Designing a minibinder against an archaeal DsrE family protein

Target sequence: MRSVFYLLDSAPYGSEKALGLLNAAAASLGKMEVTVGLYGDGVYLALRGQDSKGLGVPNLAEILYAYGEMRVVAHEPSLAKRGLFCEGLIETVELADEEAFLKAVKESDCLILL

Starting binder: RIIVLVIDFDEDFTEISVSRDSDAFPGKFRVEDDPSLTEEDREFIEDIAEIFRPLLEVFRRFRRRRRLLLQ

The two are predicted to dock like this:
């Protein structure tokens, strides 16, 4: 079974990219080993207590809770640059420094960019 | 060796485009022209494309709802 790495590098509620990427990752489960990597502005997906009701879109973090089979990895330098720390993050999100994040990408069979 | 795929949608979300990072051409034969890909690689890439194809309607609905709420 092949492994895929879905890279989210844009703000989760600013475009269709995060919704599309998470739905594709969920649809890949059972067919592939799935990792979702959060980089740059994508790390905002990892925050607890997201409120999307004012924007009229689904709470995208709920996809992470519903699909625990997805490995979710957040780029720690991106978090640090934005002043975000582990206590404010969804508990199941794995933190990775630069080396670990790159290793997770390189270990995958396929990297998906939107 | 890692396969890098770029997924692109047109502005109206009527078509998807799947290409290798180094082969960012619009069109349906880009992946088929890469001699480094095995038949298994090509089948896998087609499986990825099929995962994204149903999402075109999801993207269109998302965009419609966003426009209605932000007007």
């Amino acid at each position: 079974m092949r492994s895929v790495f879905y890279l989210l590098d844009s703000a989760p509620y600013g475009s269709e990219k995060a919704l599309g990427l998470l739905n594709a990752a969920a649809a890949s489960l059972g067919k592939m080993e799935v990792t979702v990597g959060l980089y740059g502005d994508g790390v905002y997906l990892a925050l607890r207590g997201q409120d999307s009701k004012g924007l009229g879109v689904p709470n995208l973090a709920e996809i992470l809770y519903a699909y625990g089979e997805m490995r979710v990895v957040a780029h720690e330098p991106s978090l640090a640059k934005r002043g975000l720390f582990c206590e404010g993050l969804i508990e199941t999100v794995e933190l990775a420094d630069e080396e670990a994040f790159l290793k997770a990408v390189k270990e995958s069979d396929c990297l998906i960019l939107l | 060796r890692i396969i890098v795929l770029v997924i692109d949608f047109d502005e109206d979300f009527t078509e998807i485009s799947v290409s290798r990072d180094s082969d960012a051409f619009p069109g349906k034969f880009r992946v088929e022209d890469d001699p480094s890909l095995t038949e298994e690689d090509r089948e896998f890439i087609e499986d990825i494309a099929e995962i994204f194809r149903p999402l075109l309607e999801v993207f269109r609905r998302f965009r419609r709802r966003r426009r209605l709420l932000l007007q």

The site on this DsrE family protein has two parts. The binder's first strand pairs with the target's C-terminal strand, around C110 to L114, while the binder's helix runs from target R2 and M32 along the target helix bearing E16, L19, G20 and A24. All structures and binding effects here are computed, not measured. Each design is built on, and compared with, the best so far, called the working design.

1. Briefly: what does F62→Y do to binding? On the binder's helix, F62 rests against target S15, E16, L19 and V57. Result: No effect is predicted. Tyrosine loses S15 but keeps the rest, so the added hydroxyl seems tolerated. The starting binder remains the working design.

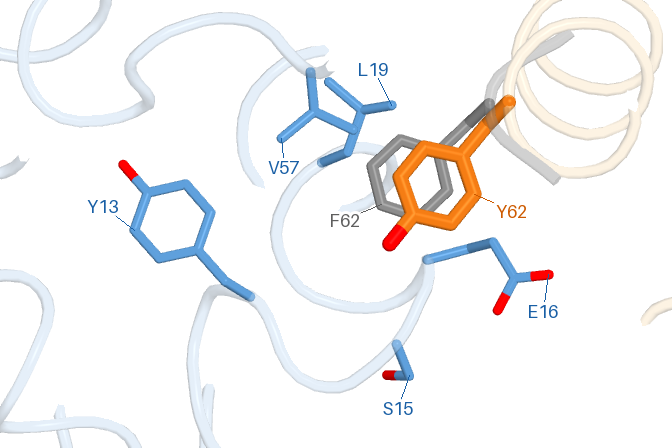
F62→Y beside target Y13, S15, E16, L19 and V57, with the old side chain gray, the new one orange and target residues blue. Throughout, dashed lines are the polar contacts of just the one model drawn; the description keeps to bonds found in a majority of the models.

2. Is V6→D/S22→F/T38→S/F62→Y a downgrade from the working design? Strand residue V6 grazes target L113, loop residues S22 and T38 have no lasting contact, and F62 sits as before. Result: Yes, a predicted downgrade. F22 reaches target L102, V105 and L111, but Y62 retains only S15 and E16. Tyrosine alone was neutral, so the other substitutions probably contribute, perhaps by placing charged D6 beside a leucine.

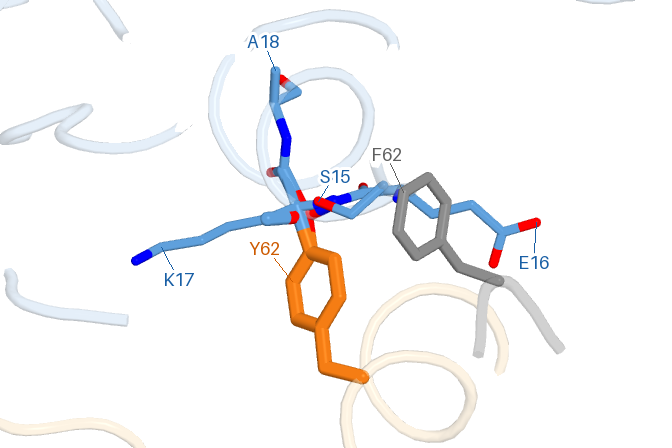
F62→Y near target S15, E16, K17 and A18, with the old binder laid onto the new pose.

3. Would F44→Y/L55→E/V58→L/F62→L disrupt binding? Along the helix, F44 touches target R2, V4, M32 and C110; binder L55 covers target G20, N23 and A24; and V58 and F62 share target L19. Result: Yes, predicted binding is severely disrupted. No reliable placement emerges. Burying glutamate against small, uncharged residues is a plausible cause, though it is not tested alone.

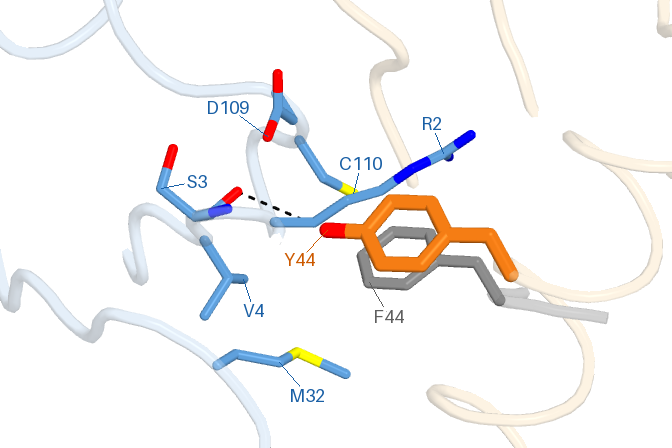
F44→Y among target R2, V4, M32 and C110.

4. Does D41→Q/F44→M/F59→Y/R65→M weaken the interaction? On the helix, D41 forms a salt bridge with target R2, F44 sits nearby, F59 lies on target E16 and G20, and R65 brushes target G56. Result: Yes, the modelled interaction weakens. Q41 loses the bridge, although binder D47 forms another. M44 touches target D109 but gives up V4 and M32, while Y59 keeps its partners. Poorer hydrophobic filling at 44 may contribute.

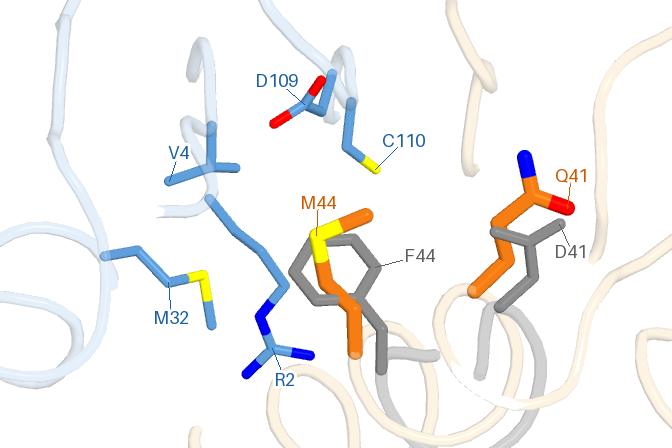
F44→M and D41→Q near target R2, V4, M32, D109 and C110.

5. Can you tell whether F9→N damages the interface? F9, on the first strand, only skims target L114. Result: Yes, predicted binding suffers. N9 has no persistent contact, binder I7 loses target I112, and binder R63 loses its salt bridge to target E16. The ring may therefore brace neighboring parts of the binder in a way a small polar group cannot.

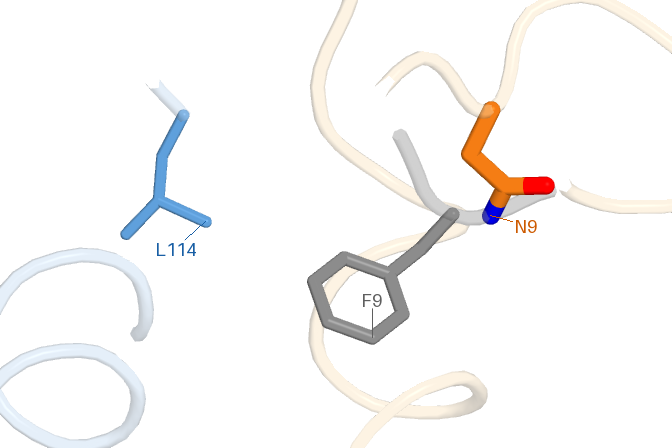
F9→N beside target L114.

6. If E40→D were built, would it beat the working design? Helix residue E40 makes only glancing contact with target R2. Result: Probably not; they are predicted to be even. Aspartate keeps the charge and the faint contact, so length seems unimportant here. E40 stays.

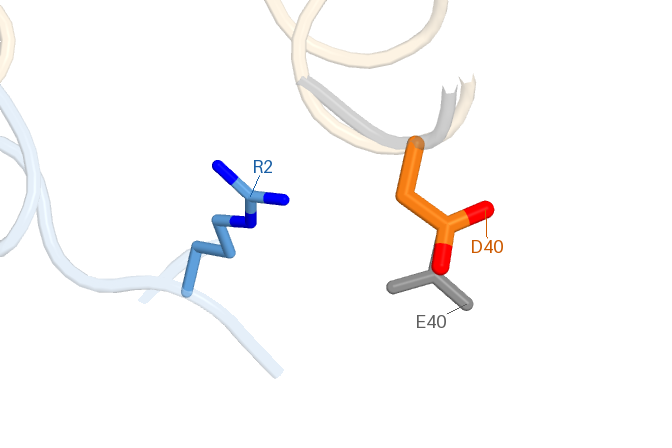
E40→D beside target R2.

7. Briefly: how does L5→T/F9→M/F59→A/R65→I affect binding? L5 touches target C110 and makes backbone hydrogen bonds to target L111 and L113. F9 grazes target L114, F59 covers target E16 and G20, and R65 skims target G56. Result: It greatly impairs predicted binding. The complex cannot be modelled with confidence. Shrinking hydrophobic side chains on both strand and helix may leave the interface underfilled.

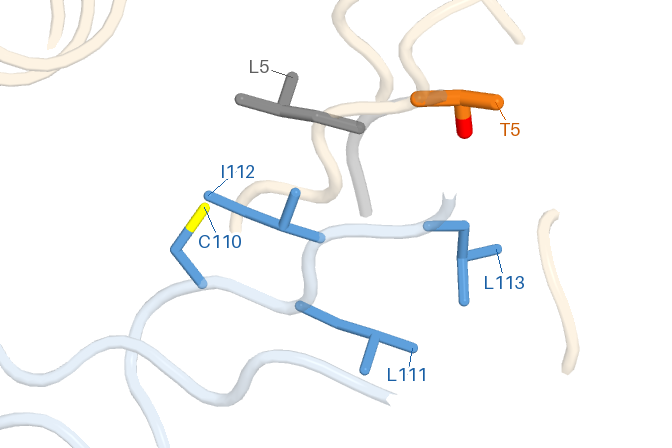
L5→T beside target C110, L111, I112 and L113.

8. Should F13→W/L55→F/F59→Y/F62→L be considered a downgrade? Loop residue F13 touches target E16, while binder L55, F59 and F62 line the target from S15 to A24. Result: Yes, a computed downgrade. W13 loses contact, F55 and Y59 both miss target G20, and L62 keeps only E16. The bridge from binder R63 also disappears. Glycine lets helices approach closely, and the extra bulk may hold them apart.

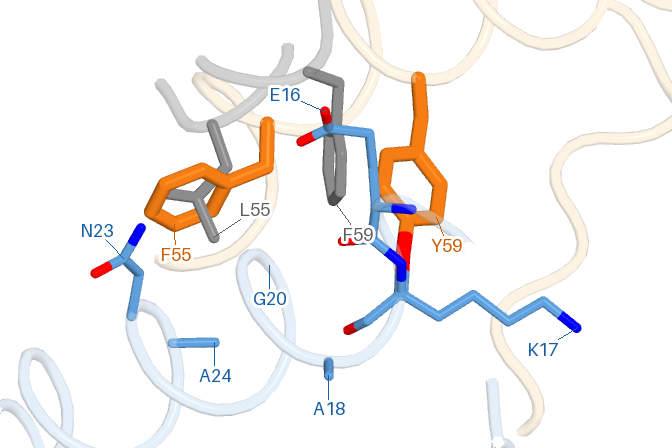
L55→F and F59→Y facing target E16, G20, N23 and A24.

9. Would I3→M/F59→M disrupt binding? Strand residue I3 touches target C110 and bonds through its backbone to target D109 and L111; F59 lies over target E16 and G20. Result: No, it enhances predicted binding, and this becomes the working design. Both methionines preserve those contacts, and binder F62 gains target Y13. Flexible methionine may fit over the glycine better than a rigid ring, but neither substitution can be credited separately.

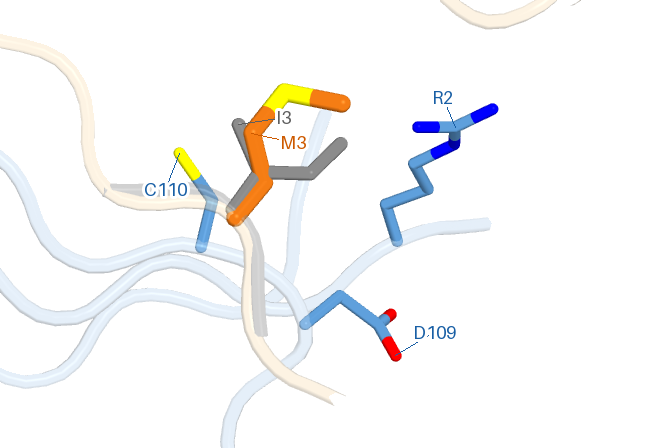
I3→M beside target R2, D109 and C110.

10. Does L69→F weaken the interaction? Near the end of the binder's helix, L69 leans on target L55. Result: No, the modelled interaction is essentially unaffected. Phenylalanine meets the same leucine, suggesting that either hydrophobic shape serves at this edge. L69 stays.

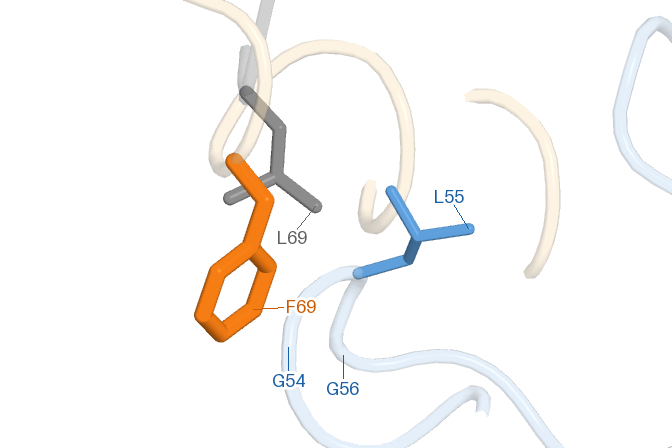
L69→F beside target G54, L55 and G56.

11. Can you tell whether F13→I/F25→V damages the interface? Both sit in loops, F13 against target E16 and F25 without a regular target partner. Result: Yes, binding is expected to suffer. Neither new residue holds a contact. Isoleucine, like tryptophan earlier, loses E16, hinting that phenylalanine's particular shape fits position 13.

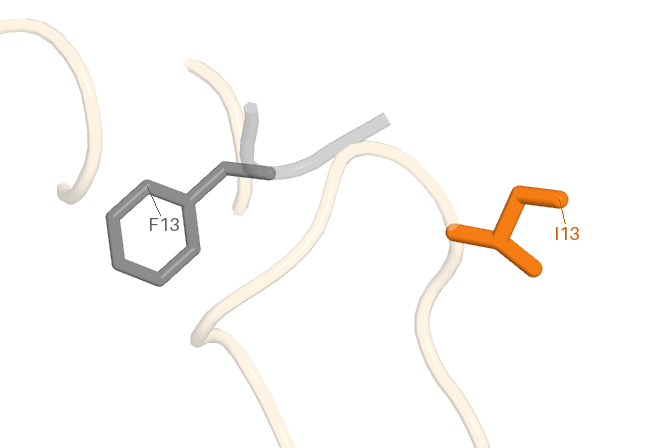
F13→I, with the old binder laid onto the new pose and no target residue close enough to draw.

12. If L5→F/F13→L/D47→F/F52→S were built, would it beat the working design? L5 now touches target C110 and I112, F13 meets target E16, and helix residue D47 has no stable partner. F52, mid-helix, nestles among target Y6, A24, I112 and L114. Result: Probably not; it is predicted to fall far short. No dependable binding geometry appears. Serine at 52 would leave a largely hydrophobic pocket empty, one likely contributor.

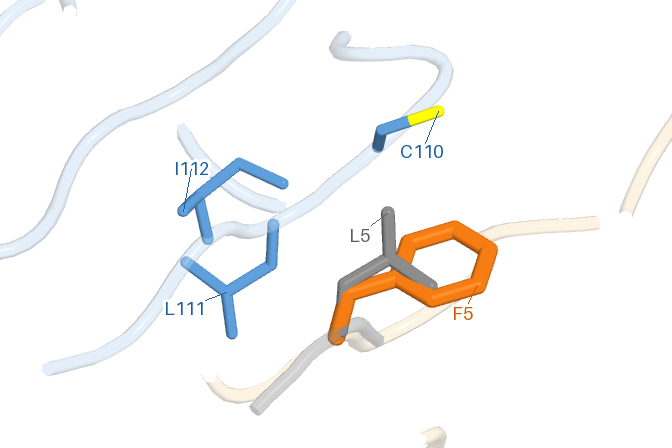
L5→F beside target C110, L111 and I112.

13. Briefly: what does V6→I/F52→Q/R63→Q/R66→N do to binding? V6 lies against target L113 and F52 fills its pocket. On the helix, R63 pairs with target E16 and R66 hydrogen-bonds to the backbone of target G14. Result: It sharply impairs computed binding. The binder's position becomes uncertain. A polar residue at 52 is again suspect, as is losing the charge opposite E16.

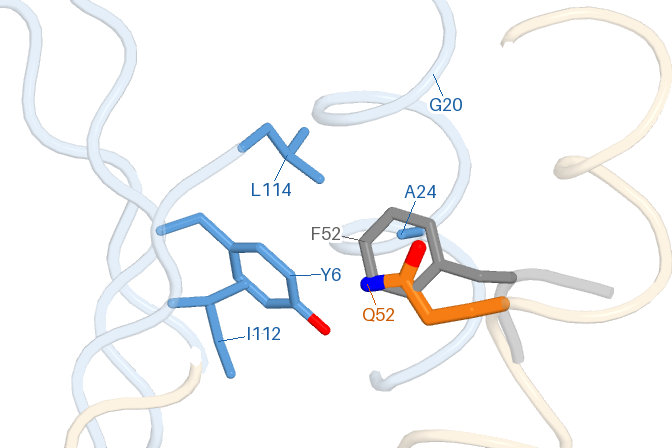
F52→Q among target Y6, G20, A24, I112 and L114.

14. Is L5→F/F9→T/F13→Q/R63→K a downgrade? L5 pairs with the target strand, F9 now rests on target L114, and F13 and R63 both engage target E16. Result: Yes, a large predicted downgrade. F5 preserves the strand contacts, but T9 leaves L114, Q13 leaves E16, and K63 touches E16 without a salt bridge. The damage may lie mainly around this corner, where lysine's charge alone does not preserve the pairing.

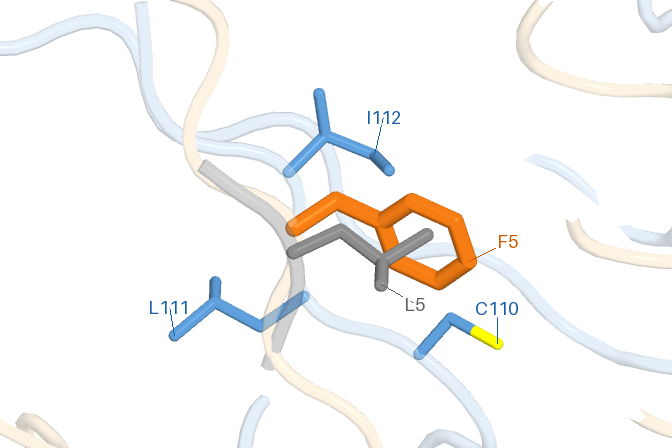
L5→F against target C110, L111 and I112.

15. Would V18→I/F25→V/V58→Q/R66→L disrupt binding? V18, on the second strand, and F25 make no sustained target contact. V58 touches target L19, and R66 bonds to target G14. Result: No, predicted binding is enhanced, and all four substitutions enter the working design. I18 and V25 stay off the target, Q58 keeps L19, and L66 settles against target Y13 and S15. Binder F62 and R65 gain target P58 and V57, respectively. This packing may outweigh the lost hydrogen bond, though no substitution is isolated. The success of a design containing V25 also points toward F13→I as the liability in design 11.

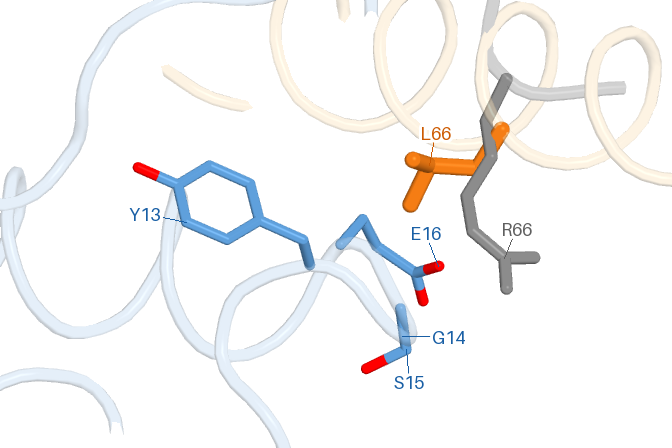
R66→L beside target Y13, G14, S15 and E16.

16. Does L5→D/F9→S weaken the interaction? L5 sits in the middle of the strand pairing, against target C110 and I112, and F9 rests on target L114. Result: Yes, the modelled interaction weakens greatly. Both positions lose contact, binder M3 loses its bond to target D109, and binder V4 now bonds to target L111, suggesting the strand has slipped. Aspartate is poorly suited both to strands and to hydrophobic surroundings.

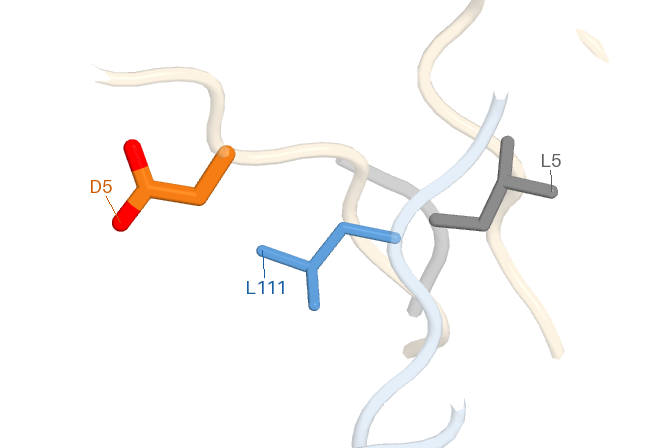
L5→D near target L111, with the old binder laid onto the new pose.

17. Can you tell whether F62→Q damages the interface? F62 now spreads across target S15, E16, L19, V57, P58 and L60. Result: No, it is predicted to benefit binding, and Q62 is kept. Glutamine touches only E16 and L19, so the contacts do not explain the gain. A flexible polar side chain may suit this spot beside a charged residue.

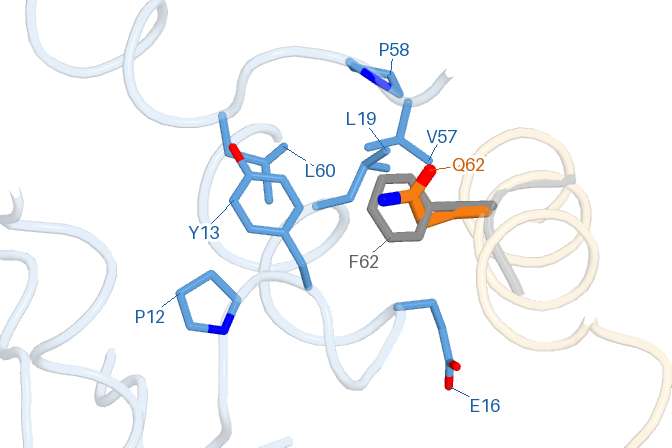
F62→Q among target Y13, E16, L19, V57, P58 and L60.

Design 17 is the best overall. It carries I3→M/V18→I/F25→V/V58→Q/F59→M/F62→Q/R66→L and is predicted to bind far better than the starting binder, with a confidently modelled interface.

Final binder: RIMVLVIDFDEDFTEISISRDSDAVPGKFRVEDDPSLTEEDREFIEDIAEIFRPLLEQMRRQRRRLRLLLQ

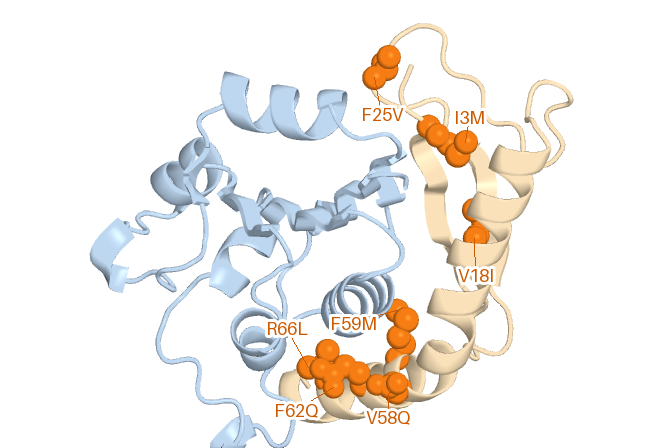
The final complex, with the target pale blue, the binder pale orange and side chains that differ from the start shown as orange spheres.

What does this target want? The predictions favor a hydrophobic binder strand whose positions 3, 5 and 7 bond through the backbone to target D109, L111 and L113, with F9 resting on target L114. They favor a hydrophobic helix face, with F44 against target V4 and M32, I48 and I51 alongside, F52 in the pocket by target Y6, and leucine at 55 and methionine at 59 against the target helix. Around target E16 they favor binder F13, R63 and Q62, with L66 against target Y13 and D41 opposite target R2 at the far end. Binder positions 40 and 69 tolerate the conservative swaps tried.

The predictions argue against polar residues at binder positions 5, 9, 52 and 55, extra bulk over target G20, and losing the salt bridge to target E16. Of these warnings, only the one at position 9 rests on a substitution tested alone.